Student: I have a nanobody designed against a Peptidase C39 domain-containing protein.

The target sequence is: MWIKYNANPVANRVEDCAIRAVAVALDISWEYAFDLIAKNAKEMGNVMHSNAVFGSVLRQHGFKRFIVPNSCPDCYSLIDFCMDNPEGVYVVGLDSHVVAVIDGNYIDTWDSGNEIPIYYWKEIENGI

The starting nanobody is: EVQLVESGGGLVQPGGSLRLSCAASGFSISNMKGIGWVRRAPGKGEELVARIGLIDGSTSYADSVKGRFTISADISKNTAYLQMNSLRVEDTAVYYCAKTYHVGFLIPGYFDYWGQGTLVTVSS

Computed backbone of the complex, before any changes:
């Protein structure tokens, strides 16, 4: 199900989807997520929205990356992903966009439900 | 076994104070990312009262309790606390400790782990 939410405290329309997704997935403030990603970006010499950069933050917090093989126009949507994954925490990569998914709900500022996943990060169970 | 155990509830007069504890065993509370207190009053639904994020230390409170309740966590004791001050009759409820996400209160049926609850009764 779509949950409309903007973790950015300024609530402006900016290209911060990686920061928003990390903040939601790690249950941290947007500012703290910004700081984690920025630190890794500087260490890696790369931009904050790079999959390598924000992905390194997710990897440091117990996520693993998986590929979604999606090669047809009427294939597997974000809604389908959520229906198939009713439990757990994910960060799902879409074309030019990234969204957090919690317990089968995608948390986004726009209804991205018809967009097509190409990869995802899954939180690996850590004893709970 | 994995458990959350609430304690510290009881009968108190309006204006009084109570401190609730949520002791975790079988796991570290840092693995939960967020921990919070949810209350259920007779004839009412669930209300998130307070949460604390264990990664960044952020806190959130329901408007009904802001300025009166304080959530904290002591990772070394594997315990979260809710200090309730200036209690009112409308604070009467069973209080549950639960795993929380900040956005989890937007999701129906969200709460994944619950303790047994501790009853708080505020009456003269």
């Amino acid at each position: 199900m779509w949950i409309k939410y903007n973790a950015n405290p300024v609530a402006n329309r900016v290209e911060d989807c990686a920061i928003r997704a990390v903040a939601v997935a790690l249950d941290i403030s947007w500012e703290y997520a910004f700081d984690l990603i920025a630190k890794n970006a500087k260490e890696m010499g790369n931009v904050m929205h790079s999959n390598a950069v924000f992905g390194s933050v997710l990897r440091q917090h117990g996520f693993k990356r998986f590929i979604v093989p999606n090669s047809c126009p009427d294939c597997y949507s974000l809604i389908d992903f959520c229906m198939d994954n009713p439990e757990g925490v994910y960060v799902v990569g879409l074309d030019s966009h990234v969204v957090a998914v919690i317990d089968g709900n995608y948390i986004d500022t726009w209804d991205s439900g018809n967009e097509i996943p190409i990869y995802y990060w899954k939180e690996i169970e850590n004893g709970i | 076994e994995v458990q959350l155990v609430e304690s510290g509830g009881g009968l108190v007069q309006p204006g009084g104070s109570l401190r609730l504890s949520c002791a975790a065993s079988g796991f570290s509370i840092s693995n939960m990312k967020g921990i919070g207190w949810v209350r259920r009053a007779p004839g009412k639904g669930e209300e998130l009262v307070a949460r604390i994020g264990l990664i960044d230390g952020s806190t959130s409170y329901a408007d009904s309790v802001k300025g009166r309740f304080t959530i904290s966590a002591d990772i070394s004791k594997n315990t979260a606390y809710l200090q309730m001050n200036s209690l009112r009759v409308e604070d009467t409820a069973v209080y549950y400790c639960a795993k929380t996400y900040h956005v989890g209160f937007l999701i129906p049926g969200y709460f994944d782990y619950w303790g047994q609850g501790t009853l708080v009764t505020v009456s003269s």

With each chain numbered sequentially, rather than by an antibody scheme, how does it sit?

Tutor: All three CDR loops take part. In CDR1, F27 rests on target I128 and K33 forms a salt bridge with target E123. In CDR2, R51 pairs with target D27, while I55 and D56 lie against target I28. CDR3 residues Y101, V103, L106 and I107 cover a largely nonpolar patch including target I3, Y5, V89 and I102. Every structure and outcome here is computed, with no experimental confirmation.

Student: Would D56Y with T100N help or hurt the interaction?

Tutor: Hurt, and badly, by prediction, so the start stays. Binder D56 lies against target I28 and Y32 and hydrogen bonds to the target's S29 backbone, while binder T100 only grazes target D27. The mutant cannot be placed reliably, so its contacts are unknown and neither edit can be singled out.

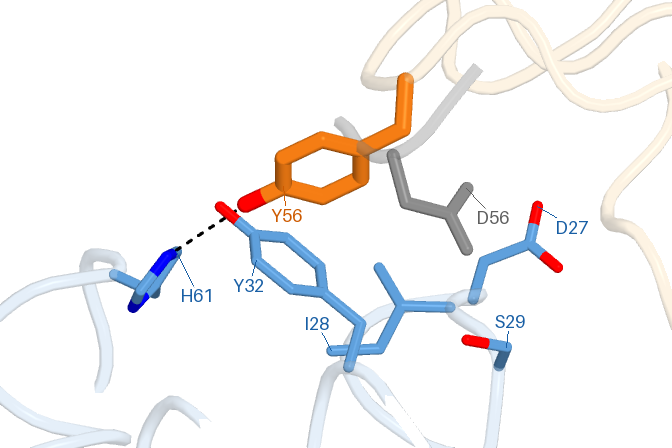
Binder edit D56Y, with the old side chain gray, the new one orange, and target D27, I28, S29, Y32 and H61 blue. These views use one predicted model apiece and draw its polar contacts as dashes; the discussion ignores those that don't recur across predictions.

Student: Where does R51H stand relative to the start?

Tutor: Far ahead in predicted binding, and it becomes the best design so far. The salt bridge to target D27 gives way to a hydrogen bond. Binder Y101 leaves that aspartate, but binder K33 gains packing and a backbone hydrogen bond with target H61, and binder K99 pairs with target E123. The shorter histidine may let the neighboring loops settle more favorably.

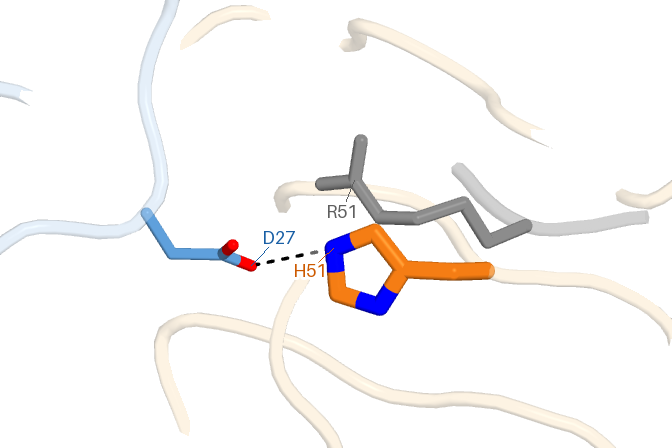
Binder edit R51H beside target D27.

Student: Does G34S disrupt association with the target?

Tutor: Yes, predicted association weakens, so glycine stays. This CDR1 glycine hardly meets target D27, whereas serine presses against it and adds a hydrogen bond. Those contacts don't explain the loss. Perhaps the position needs glycine's small size or backbone freedom.

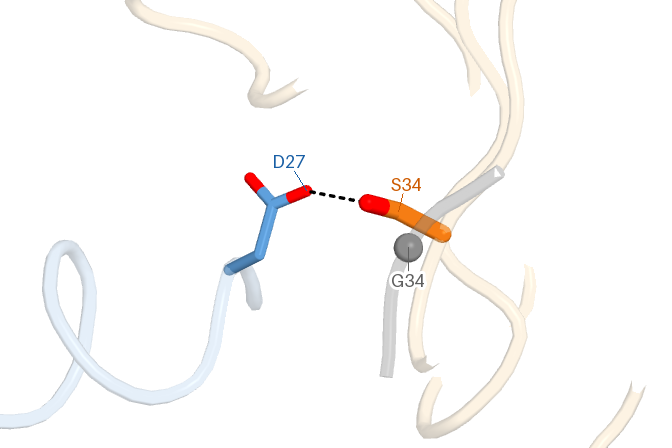
Binder edit G34S beside target D27.

Student: Tell me plainly whether G34A with S58G helps or harms binding.

Tutor: It harms predicted binding, and neither edit is kept. Alanine only brushes target D27, as glycine does, and S58G removes a faint CDR2 contact with the same residue. That fits a preference for glycine at 34, though S58G could also be responsible.

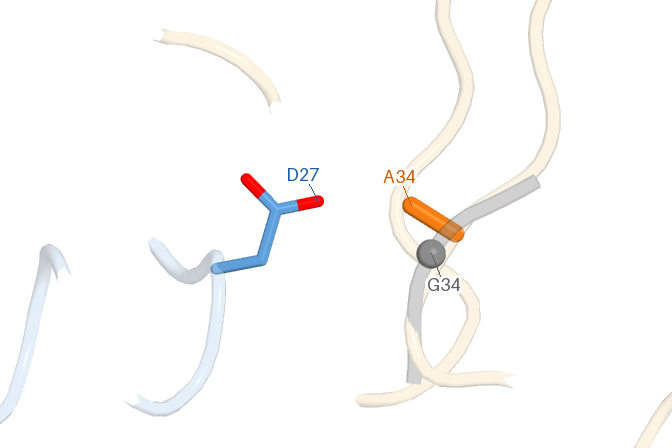
Binder edit G34A next to target D27.

Student: True or false: relative to the best design so far, N31F with D56S would favor binding.

Tutor: False; it is predicted to disfavor binding, so both are dropped. Binder position 31 stays peripheral, skimming target E123 instead of I128. Serine at 56 still meets target Y32 but loses target I28 and the hydrogen bonds to target S29. That seems the likelier cause, though the edits aren't separated.

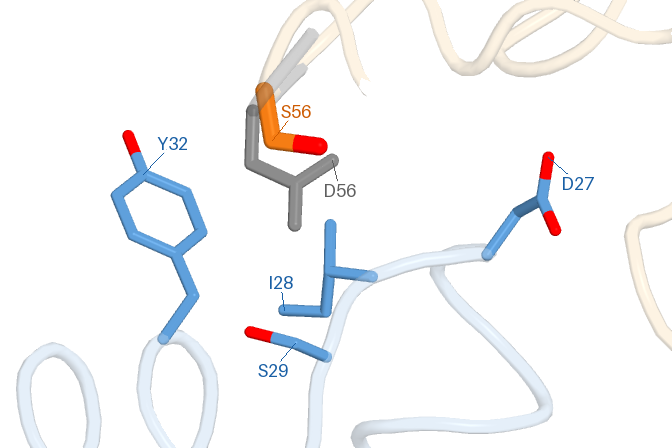
Binder edit D56S with target D27, I28, S29 and Y32.

Student: I'm deciding whether to order the I55E mutant. Is it expected to bind better or worse?

Tutor: Neither, it's predicted to be about the same, so isoleucine stays. Glutamate keeps target I28 and Y32, gives up target L26 and hydrogen bonds to target H61. Binder K33 shifts from target H61 toward D27, binder H102 packs against target Y5, and binder K99 loses its salt bridge. The gains and losses may cancel.

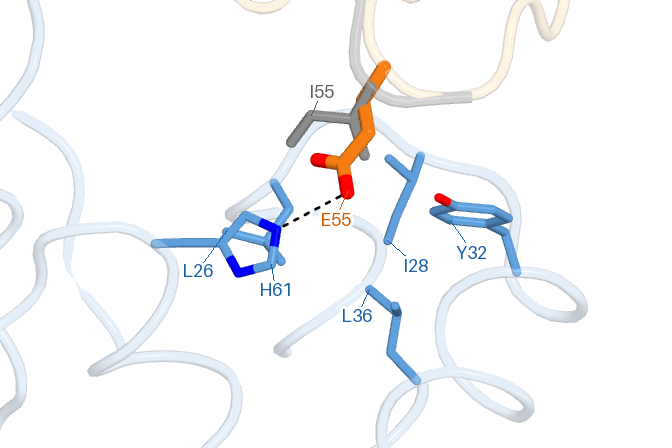
Binder edit I55E among target L26, I28, Y32, L36 and H61.

Student: Would D56K help or hurt?

Tutor: Hurt, with a large predicted loss, so aspartate stays. Lysine retains only target Y32, losing target I28 and the hydrogen bonds to target S29. Aspartate can accept a hydrogen bond from a backbone amide, which lysine's long, positive side chain cannot. That may be why aspartate suits this target loop.

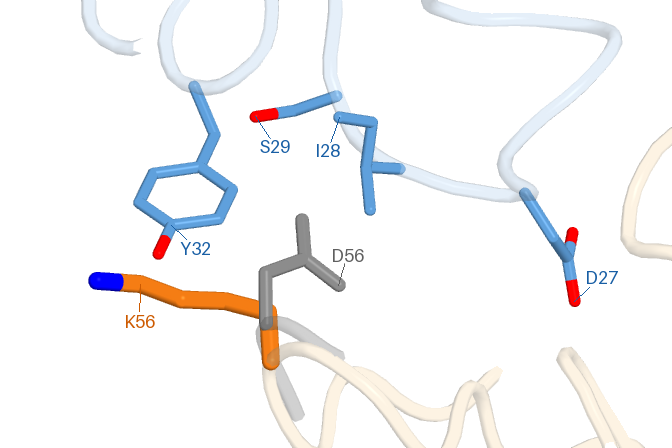
Binder edit D56K with target D27, I28, S29 and Y32.

Student: Where does I107L with Y110K stand against the best design so far?

Tutor: Ahead in predicted binding, so both CDR3 edits join R51H. In that design, isoleucine at 107 touches only target I3, while leucine also reaches target I102 and N105. Binder position 110 trades a glancing contact with target D103 for one with target E87. Leucine's different branching may fit these strands better, and lysine may suit the acidic surroundings, but either could account for the gain.

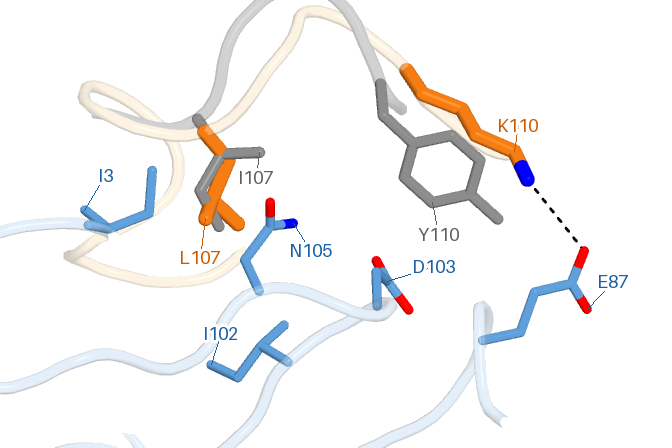
Binder edits I107L and Y110K with target I3, E87, I102, D103 and N105.

Student: Does I55W with Y101I disrupt association?

Tutor: Yes, modelled association is weaker, and neither is kept. Tryptophan holds target L26 and I28 but exchanges Y32 for H61. Isoleucine at 101 holds target I102 but exchanges V89 for D27. Binder K33 moves its hydrogen bond from the backbone of target H61 to that of A25, binder K99 loses target E123, and binder V103 loses target V24. More bulk in one loop and less in another may shift the whole fit.

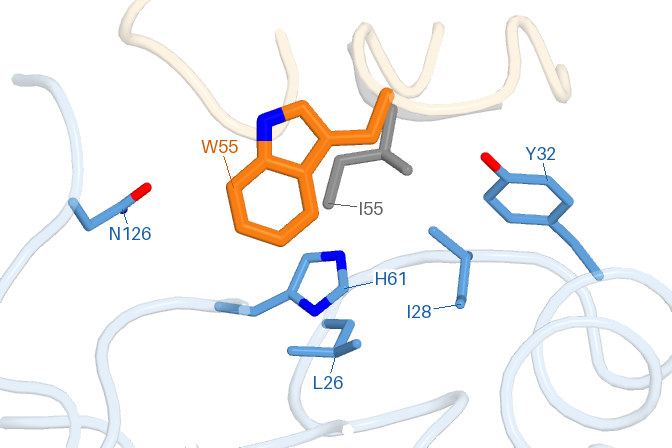
Binder edit I55W among target L26, I28, Y32, H61 and N126.

Student: Tell me plainly whether M32L with L107Y helps or harms.

Tutor: It helps predicted binding, and both are carried forward. In CDR1, methionine scarcely reaches target I128, whereas leucine sits against it in a nonpolar pairing. Tyrosine at 107 keeps target I3 but loses target I102 and N105. The contacts offer a readier explanation for M32L, but neither edit is tested alone.

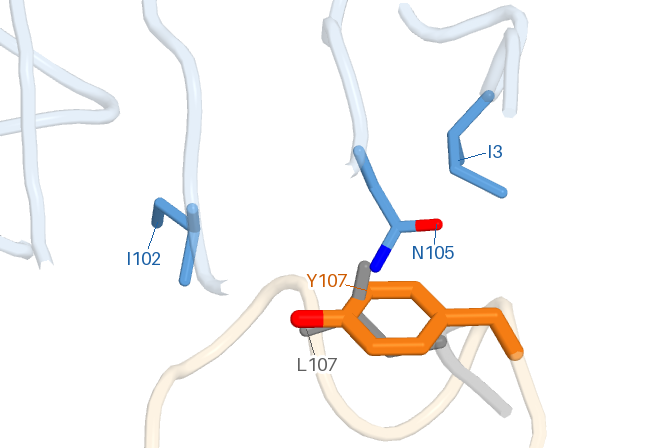
Binder edit L107Y with target I3, I102 and N105.

Student: True or false: F27N with I55M would favor binding.

Tutor: False; predicted binding falls, so neither stays. Binder F27 by now only skims target G127, and asparagine is similarly loose near target N126 and G127. Methionine keeps target L26, I28 and Y32 and adds H61. The contacts don't explain the drop, though holding flexible methionine in place may carry a cost.

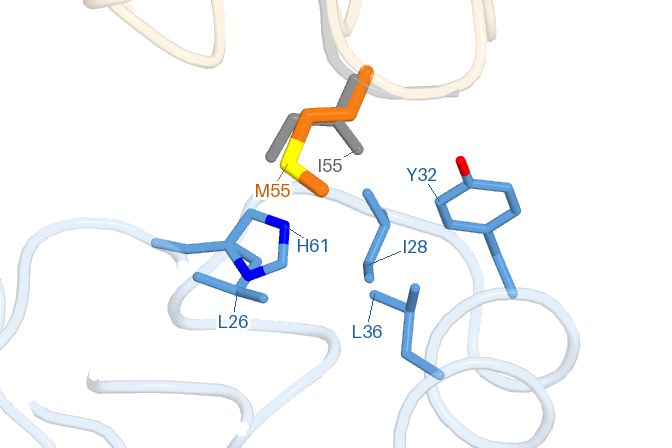
Binder edit I55M among target L26, I28, Y32, L36 and H61.

Student: Suppose I order K33T with Y101H. Should I expect better or worse binding than the best design so far?

Tutor: Worse; predicted binding drops sharply, and both are rejected. Threonine stays on target L26 and meets D27, but loses target H61 and replaces the salt bridge to target E123 with a hydrogen bond. Histidine at 101 keeps target I102 but leaves V89 for V24 and D27. New hydrogen bonds from binder H101 and H102 apparently cannot make up for losing lysine's reach and charge, tyrosine's broad ring, or both.

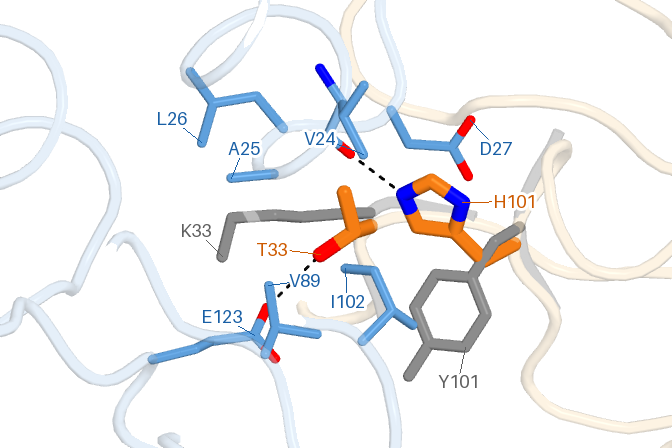
Binder edits K33T and Y101H with target V24, L26, D27, V89, I102 and E123.

Student: Would I52V with V103L help or hurt?

Tutor: Hurt, by a wide predicted margin, so neither is kept. I52V removes a marginal CDR2 contact with target D27. Leucine at 103 keeps target Y5 but swaps target V24 for the target's own I107. Packing also disappears between binder K33 and target H61, binder Y101 and target V89, and binder L106 and target I3. Leucine may be too large here, though I52V could contribute.

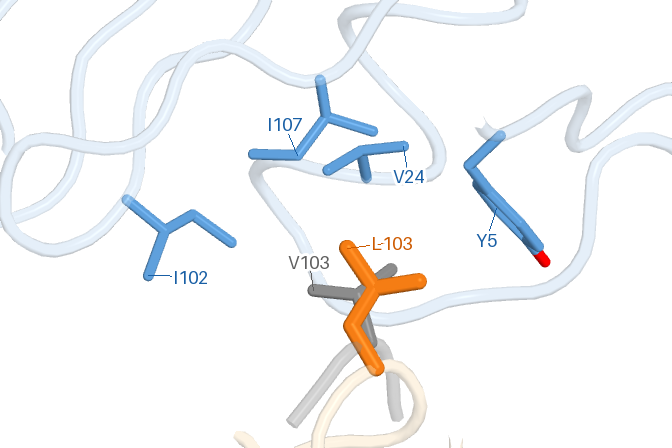
Binder edit V103L with target Y5, V24, I102 and I107.

Student: Where does N31V with I55D stand?

Tutor: Far behind in predicted binding, so both are discarded. Binder N31 only fringes target N126 and I128, while binder I55 nestles among target L26, I28 and Y32. No trustworthy arrangement emerges for the mutant, so it is only an inference that a short, charged aspartate suits this nonpolar patch poorly.

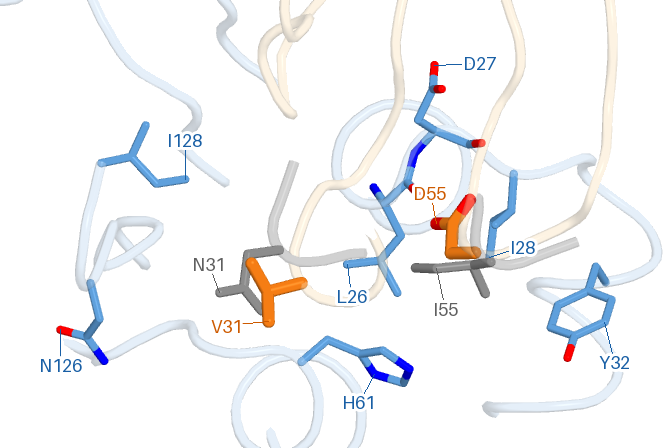
Binder edits N31V and I55D laid onto the earlier design's pose, with target L26, I28, Y32, N126 and I128.

Student: Does I55E disrupt association when made on the best design so far?

Tutor: Yes, this time predicted association weakens, and isoleucine stays. Glutamate again loses target L26 and hydrogen bonds to target H61, now packing against it too, while binder K33 loses its hold on that histidine. The contacts don't clearly explain why the earlier mutant breaks even, but an edit's effect evidently depends on the surrounding sequence.

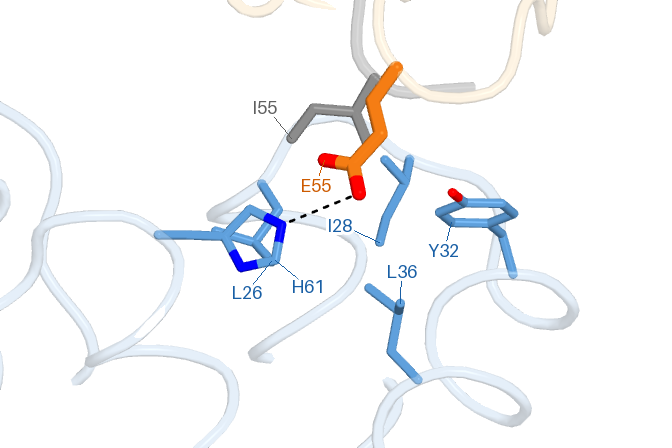
Binder edit I55E with target L26, I28, Y32, L36 and H61.

Student: Which design is best overall?

Tutor: The one carrying M32L, R51H, I107Y and Y110K relative to the start. It is predicted to bind far better, with a confidently modelled interface.

Its sequence is: EVQLVESGGGLVQPGGSLRLSCAASGFSISNLKGIGWVRRAPGKGEELVAHIGLIDGSTSYADSVKGRFTISADISKNTAYLQMNSLRVEDTAVYYCAKTYHVGFLYPGKFDYWGQGTLVTVSS

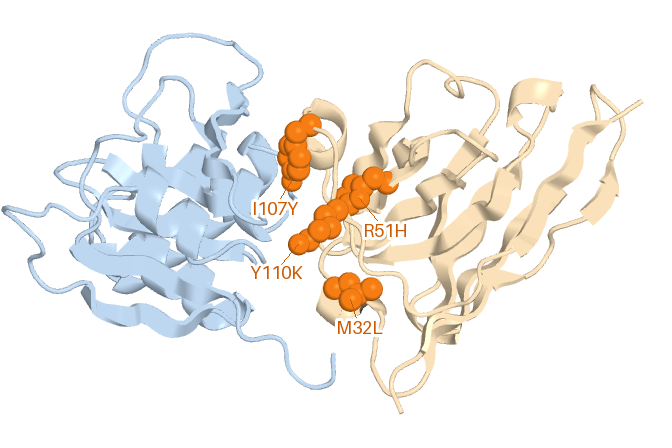
The whole final complex, with the target pale blue, the binder pale orange and the side chains that differ from the start as orange spheres.

Student: So what does this target want from a binder?

Tutor: The predictions favor polar anchors beside closely fitted nonpolar side chains. The clearest evidence, from single edits, supports histidine over arginine at binder 51 facing target D27, aspartate at 56 for the target's S29 backbone, and glycine at 34. Nothing tried beats isoleucine at 55 against target L26, I28 and Y32.

Paired edits suggest a long, positive lysine at 33 for target E123 and H61, tyrosine at 101 over target V89 and I102, compact valine at 103 against target Y5 and V24, leucine at 32 on target I128, and leucine or tyrosine at 107 on target I3.

The predictions argue against adding a side chain at 34, reversing the charge at 56 or introducing an acid at 55, and less certainly against shortening 33 or enlarging 103. They do not reward extra hydrogen bonds that come at the expense of these contacts.